# Side-chain swaps in a minibinder for a PrtN family protein

The target is a pyocin activator PrtN family protein from Paraburkholderia.

Target sequence: MQTLLILMAQFGPRVAIPAEEVRRAYFPHLDWGLFLSRIQQGTIRLPIVRADKSRGTSRFISMADLALYLDTQMETGRNDYQQMLTAAEKRDARKPTLSNHTLPGLTP

Starting binder sequence: SKMETIMRLLEAYQSAPPKMQEVLTQKFLAIMEKYLKKALANGGESDQEAVVSELEDLIALYEEYVAENN

This is the structural model for those sequences.
């Protein structure tokens, strides 16, 4: 519920958000075609809904589904980060000299 | 304002005990589902004033709860 209320503050009290607005806000690294393809493939787990089955109708994302997606991604990220910290602490307690120079952190 | 109503409901939710948080959440999700169905039947347009009015009703429900549990 809290994420959903925060999204209402961000997008206004809408229940469905134009999918392009969601793309601009949360997936700016994907153009529209790639964004839509990732959703259709199930890589991005955000169902697209169409208000009208006619050609050229706008595509929408349910605000409730966006809130669920974000909460799921945040929970997964916290768990992955904690596991990484535990592994890094054990590795740093030994001698982590092997990998220090091989991964430049500035490459996107 | 719409923003003021949203922020008041968020504050009410954050202040509510767990049992009341469950009630607010269930009612809020029911509102979201109800108006999603209406929006999809109406070209994707959300009736924002109606949604805000429902949120105000949730705030009033919480305020009645607080008054009864003083």
């Amino acid at each position: 519920m809290q994420t959903l209320l925060i999204l209402m503050a961000q997008f206004g009290p809408r229940v469905a958000i134009p999918a392009e607005e969601v793309r601009r806000a949360y997936f700016p690294h994907l153009d529209w075609g790639l964004f839509l393809s990732r959703i259709q493939q199930g890589t991005i787990r955000l169902p697209i809904v169409r208000a009208d089955k006619s050609r050229g109708t706008s595509r929408f994302i349910s605000m409730a589904d966006l809130a669920l997606y974000l909460d799921t991604q945040m929970e997964t990220g916290r768990n992955d980060y904690q596991q990484m910290l535990t592994a890094a602490e054990k590795r740093d307690a030994r001698k982590p000299t092997l990998s220090n120079h091989t991964l430049p952190g500035l490459t996107p | 304002s719409k923003m003021e109503t949203i922020m008041r409901l968020l504050e009410a939710y954050q202040s509510a005990p767990p049992k009341m948080q469950e009630v607010l959440t269930q009612k809020f999700l029911a509102i979201m589902e109800k108006y999603l169905k209406k929006a999809l039947a109406n070209g994707g347009e959300s009736d924002q004033e109606a949604v805000v009015s429902e949120l105000e009703d949730l705030i009033a429900l919480y305020e009645e709860y607080v008054a009864e549990n003083n």

Every structure and every statement about binding here comes from computation, not from experimental measurement.

## Around the target's P13 and M1

Round 1 swaps Q to H at position 48, in the binder's helix 3, where the glutamine lies against the target's P13 and R14. The predicted effect is negative. H48 keeps P13 but not R14. The binder's I6 also leaves P13, and its S46 loses both R14 and a hydrogen bond to the target's V15 backbone. A rigid ring may fit this spot less well than a flexible amide, unsettling its neighbors.

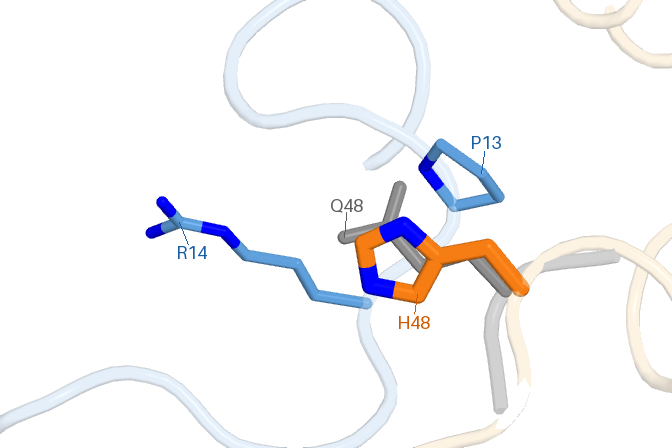
Q to H at binder position 48 beside the target's P13 and R14, with the old side chain gray, the new one orange and target residues blue. These views use one predicted model apiece and draw its polar contacts as dashes; some don't hold up in repeat predictions, and the text doesn't count them.

Round 2 tries Y to R at position 13 in helix 1, replacing a ring that rests on the target's M1. This swap is predicted to be severely damaging. The model no longer places the binder with confidence, so new contacts cannot be described. A charged arginine is plausibly a poor substitute for an aromatic face beside methionine.

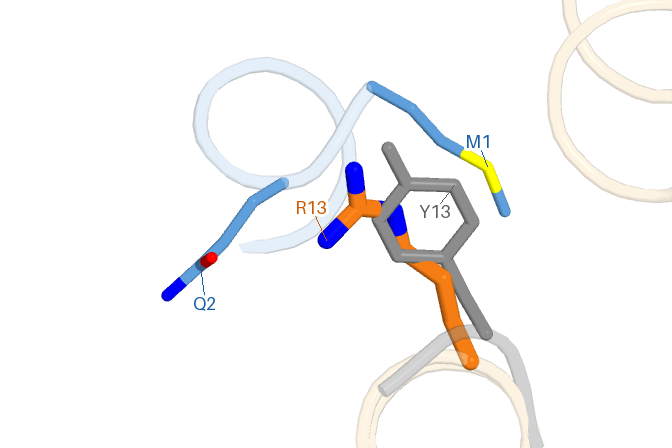
Y to R at binder position 13, with the target's M1 and Q2.

In round 3 the swap is K to W at position 2, near the start of helix 1, where the lysine touches the target's P13. The predicted effect is positive, and W2 becomes part of the best design so far. The tryptophan covers the target's G12 as well as P13, although the binder's I6 loses its own P13 contact. Glycine and proline offer a shallow surface that a flat ring probably covers better than lysine does.

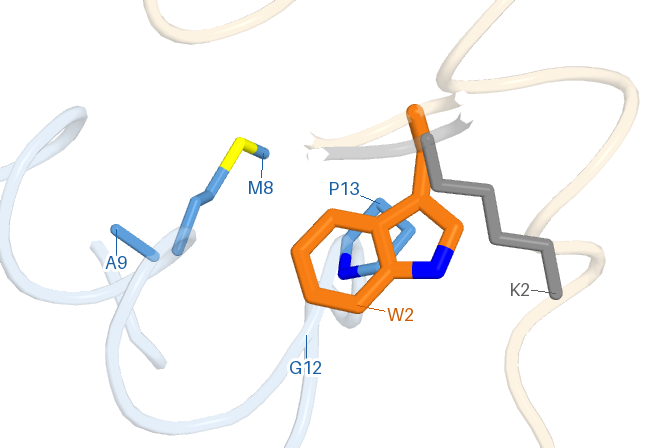
K to W at binder position 2, with the target's M8, A9, G12 and P13.

Round 4 changes L to S at position 24 in helix 2, another side chain in contact with the target's M1. The predicted effect is strongly negative. S24 hardly reaches the methionine. A small polar group likely leaves a gap in the nonpolar pocket that the binder forms around M1.

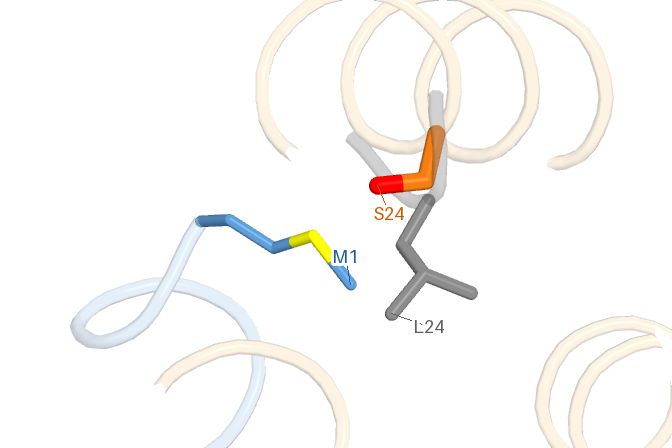
L to S at binder position 24, with the target's M1.

## Facing the target's strands and loops

Round 5 pairs two swaps in helix 2, A to T at position 39 and L to E at position 40. The alanine only grazes the target's V15, while the leucine sits against its V49. Together they are predicted to be highly damaging. T39 brushes V15 and A16, and E40 still meets V49. The binder's W2 gains the target's M8, but its I6 loses M8, its S46 loses R14, and its Q14 stops hydrogen bonding to the target's Q2. A carboxylate against valine is a plausible cause, though neither swap is tested alone.

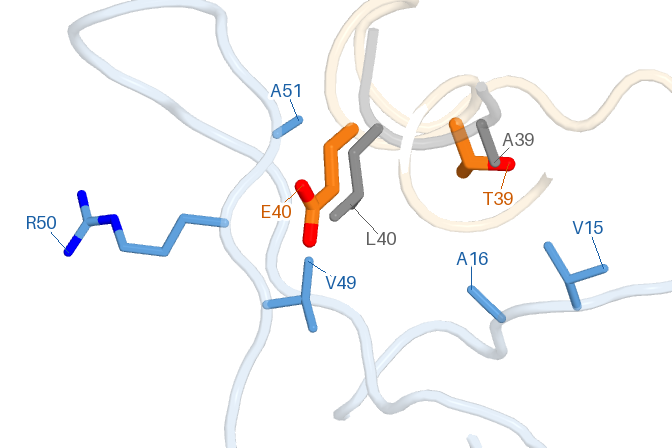
L to E at binder position 40 and A to T at position 39, with the target's V15, A16, V49, R50 and A51.

Round 6 combines A to V at position 39 with S to N at position 46. The alanine is marginal at the target's V15, and the serine, in a binder loop, touches R14 and hydrogen bonds to the V15 backbone. The pair is predicted to be tolerated, with no clear gain, and is not kept. N46 preserves the serine's contacts and adds a bond to the target's A16 backbone, while V39 only skims V15, A16 and A51. An extra hydrogen bond may bring little when it replaces one to water.

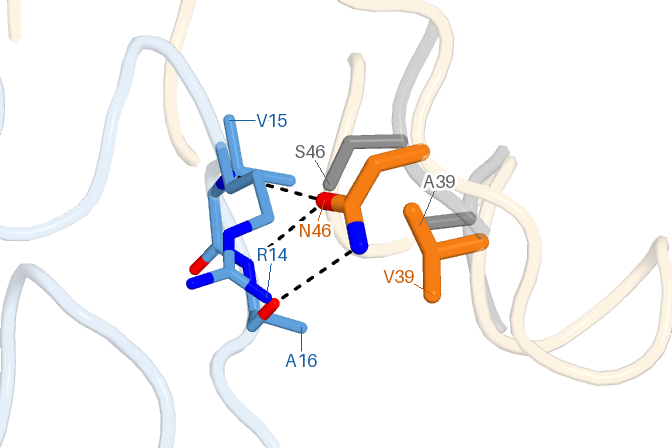
S to N at binder position 46 and A to V at position 39, with the target's R14, V15 and A16.

Round 7 swaps V to W at position 52 in helix 3, where the valine nestles against the target's P13. A large negative effect is predicted. Despite its size, W52 makes only glancing contact with P13. The binder's W2 and L55 gain the target's M8, but its Q14 loses the bond to Q2 and its L24 leaves M1. The ring probably does not fit and shifts the binder away from these distant contacts.

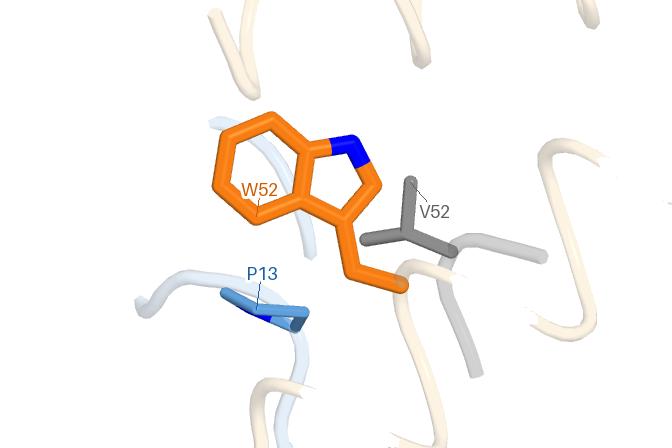
V to W at binder position 52, with the target's P13.

## Helices 1 and 2 across the target's nonpolar face

Round 8 takes M to A at position 32 in helix 2. This methionine reaches the target's L4, M8, V15 and M63. The swap is predicted to be damaging. A32 retains only a faint touch on V15, and although the binder's V51 picks up M8, a methyl group seems too small to fill this hydrophobic site.

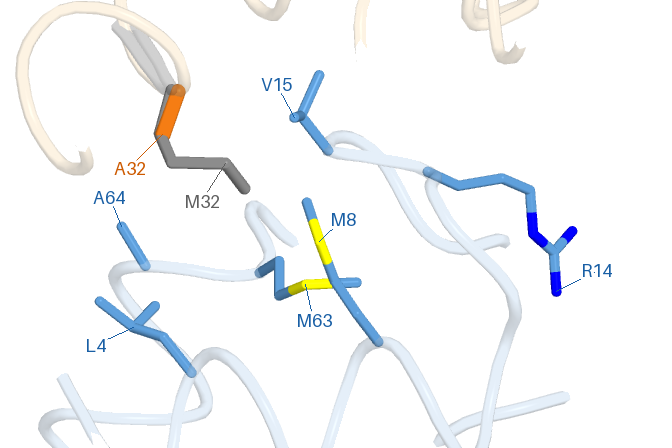
M to A at binder position 32, with the target's L4, M8, R14, V15, M63 and A64.

Round 9 makes W to H at position 2 and M to L at position 32. The tryptophan covers the target's G12 and P13, and the methionine spans L4, M8, V15 and M63. The predicted effect is neutral, so the best design so far stands. H2 holds P13 alone, and L32 holds L4 and V15. A smaller ring and a leucine apparently preserve enough packing, which suggests that not every original contact is essential.

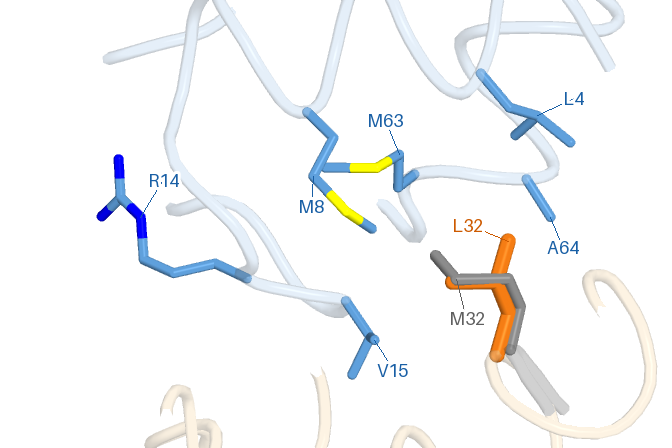
M to L at binder position 32, with the target's L4, M8, R14, V15, M63 and A64.

In round 10, M to D at position 3 accompanies Y to V at position 35. The methionine, in helix 1, lies on the target's A9, and the tyrosine, in helix 2, lies on V15. The combination is predicted to be very damaging. D3 finds no lasting partner, whereas V35 still meets V15 and the binder's W2 gains the target's M8. Losing nonpolar cover over A9 may be the cost, but the two swaps cannot be separated here.

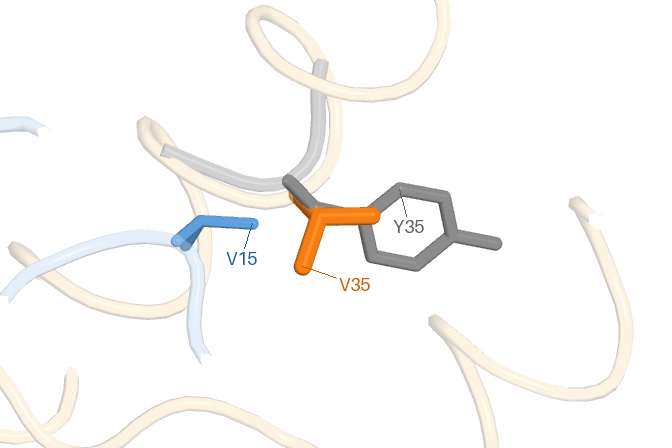
Y to V at binder position 35, with the target's V15.

## The end of helix 2 and the adjoining loop

Round 11 swaps A to F at position 39, where the alanine scarcely reaches the target's V15. The change is predicted to be advantageous and is carried forward alongside W2. F39 settles against the target's V15, A16 and F60. The binder's Y35 loosens from V15, and its S46 gives up R14 and the bond to the V15 backbone. The phenyl ring appears to outweigh those losses by filling a nonpolar patch that threonine and valine only approach.

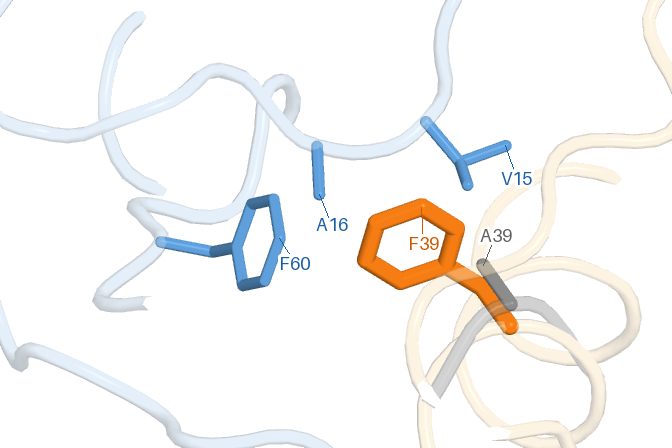
A to F at binder position 39, with the target's V15, A16 and F60.

Round 12 joins G to P at position 43, in the loop after helix 2, with L to F at position 55, in helix 3. The glycine lightly touches the target's A51, K53 and S54, and the leucine grazes M8. For this pair the predicted effect is negative. P43 only brushes A51, while F55 contacts M8. The binder's W2 and L36 gain the target's A9 and S62, respectively, but its F28 loses M8, its M32 loses M63, and its L40 loses a backbone hydrogen bond with the target's D52. Proline may distort the loop, or phenylalanine may crowd the site around M8.

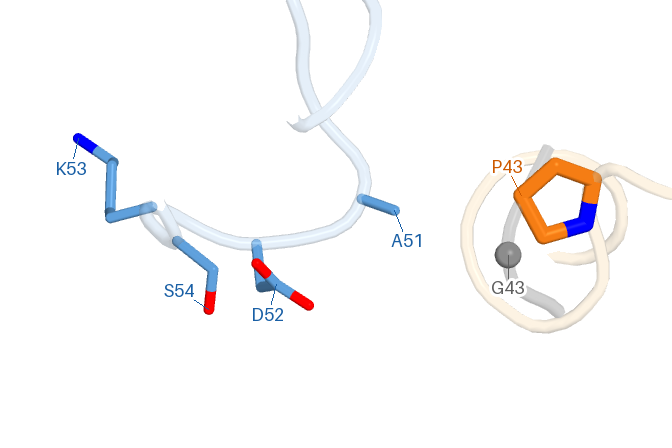
G to P at binder position 43, with the target's A51, D52, K53 and S54.

Round 13 tests L to S at position 24 together with G to H at position 43. The leucine contacts the target's M1, and the glycine skirts A51, K53 and S54. These swaps are predicted to be damaging. S24 again falls short of M1, H43 grazes A51 and D52, and the backbone bond from the binder's L40 to the target's D52 disappears. Serine alone is unfavorable in round 4, so histidine's share is unclear. Still, that bond is lost in both designs that replace G43, suggesting that glycine helps shape the loop.

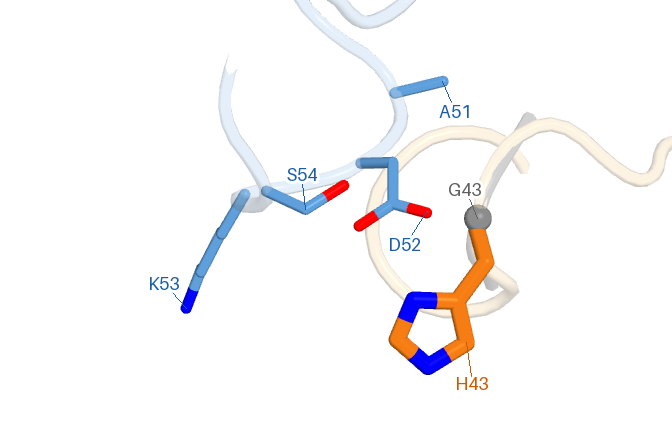
G to H at binder position 43, with the target's A51, D52, K53 and S54.

Round 14 swaps Y to E at position 35, whose ring now only skims the target's V15. The swap is predicted to be tolerated but is not adopted. E35 is just as peripheral, while the binder's L36 gains the target's S62 and its V51 gains P13. With F39 covering V15, position 35 probably contributes little.

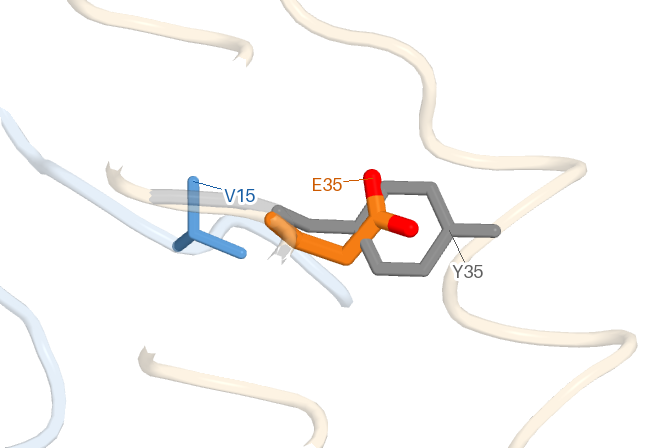
Y to E at binder position 35, with the target's V15.

## Along the target's first helix

Round 15 exchanges L to M at position 9 in helix 1, where the leucine bridges the target's M1 and L5. The predicted effect is neutral, and leucine stays. M9 keeps only L5 and the binder's L24 also leaves M1, while its W2 gains contact with the target's M8 and a hydrogen bond to that residue's backbone. These gains and losses may roughly cancel.

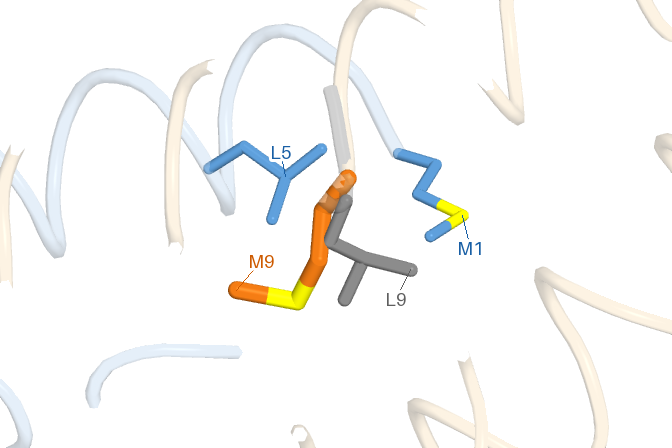
L to M at binder position 9, with the target's M1 and L5.

Round 16 brings A to K at position 41 in helix 2 and L to M at position 55 in helix 3. The old side chains only graze the target's D52 and M8, respectively. The predicted effect is positive, and both swaps enter the best design so far. M55 now rests firmly against M8, while K41 remains at the fringe of D52. Flexible methionine may reach M8 without crowding, and lysine may feel some attraction to the aspartate, but neither can be credited alone.

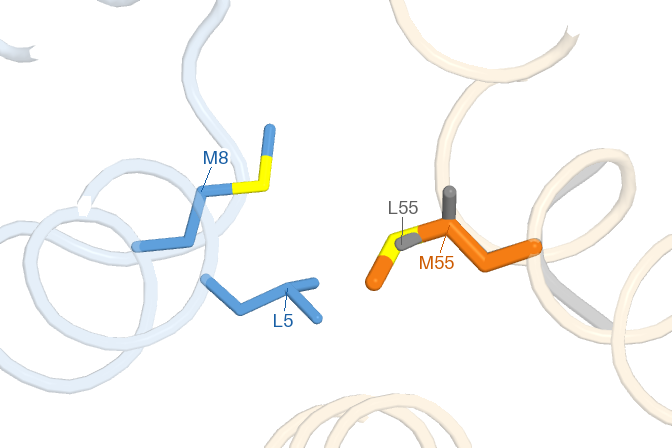
L to M at binder position 55, with the target's L5 and M8.

Round 17 combines I to E at position 6 with Q to N at position 48. The isoleucine, in helix 1, sits among the target's L5, M8 and A9, and the glutamine touches P13. The pair is predicted to be damaging. E6 keeps those neighbors and hydrogen bonds to the A9 backbone, and N48 still meets P13. The binder's W2 gains A9 and its L36 gains V15, but its M3 leaves A9 and its L24 leaves M1. Burying an acid among nonpolar residues likely costs more than the new bond returns, though the shorter amide may contribute too.

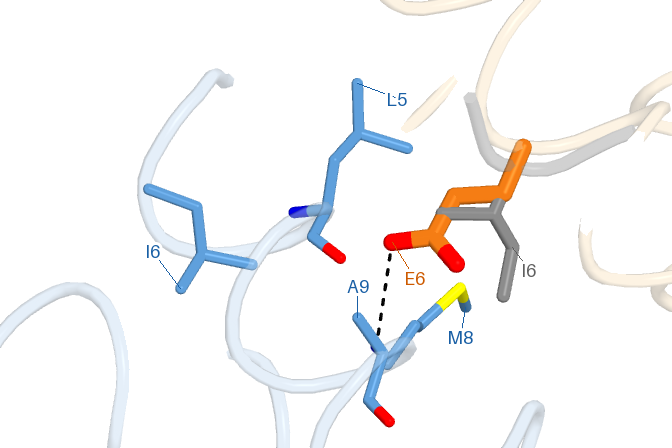
I to E at binder position 6, with the target's L5, I6, M8 and A9.

Round 18 makes two swaps in helix 1, W to Y at position 2 and L to M at position 10. The tryptophan lies over the target's G12 and P13, and the leucine meets Q2 and L5. Both together are predicted to be tolerated, leaving the best design so far unchanged. Y2 and M10 keep the same partners, presumably because each preserves the character of the side chain it replaces.

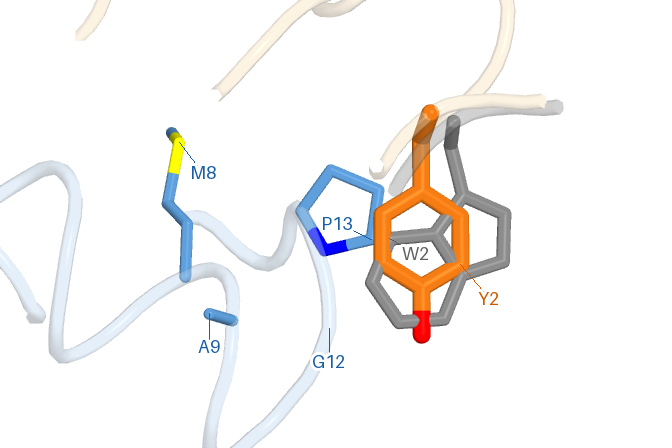
W to Y at binder position 2, with the target's M8, A9, G12 and P13.

## What this target wants from a binder

The overall best design comes from round 16 and carries W2, F39, K41 and M55. It is predicted to bind far better than the starting design, with a confidently modelled interface.

Final binder sequence: SWMETIMRLLEAYQSAPPKMQEVLTQKFLAIMEKYLKKFLKNGGESDQEAVVSEMEDLIALYEEYVAENN

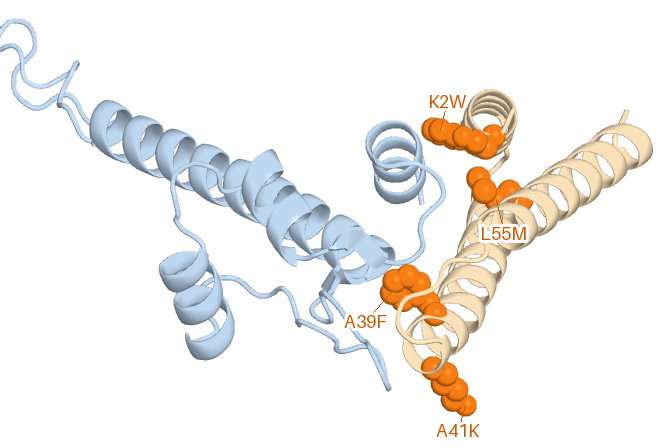
The whole final complex, with the target pale blue, the binder pale orange and the side chains that differ from the start as orange spheres.

The predictions favor a largely nonpolar interface. The target's M1 is best surrounded by an aromatic residue at binder position 13 and a hydrophobic one such as leucine at 24. Its L4, L5, M8 and A9 are covered by the binder's M3, I6, L9, L10, F28 and M32. Methionine appears acceptable at 9 and 10, as does leucine at 32, and methionine at 55 adds contact with M8 in a favorable pairing with K41.

Aromatic rings are favored at binder position 2, over the target's P13, and at 39, against V15, A16 and F60. Beside P13, the predictions prefer compact valine at 52 and glutamine at 48. The binder's L40 and G43 are worth keeping for their modelled backbone bonds to the target's D52, while position 35 can accept a charge once F39 is present.

The predictions argue against small side chains at 24 and 32, arginine at 13 and a bulky ring at 52. Acids at 3, 6 and 40 also look unfavorable, although each is tried only alongside another swap.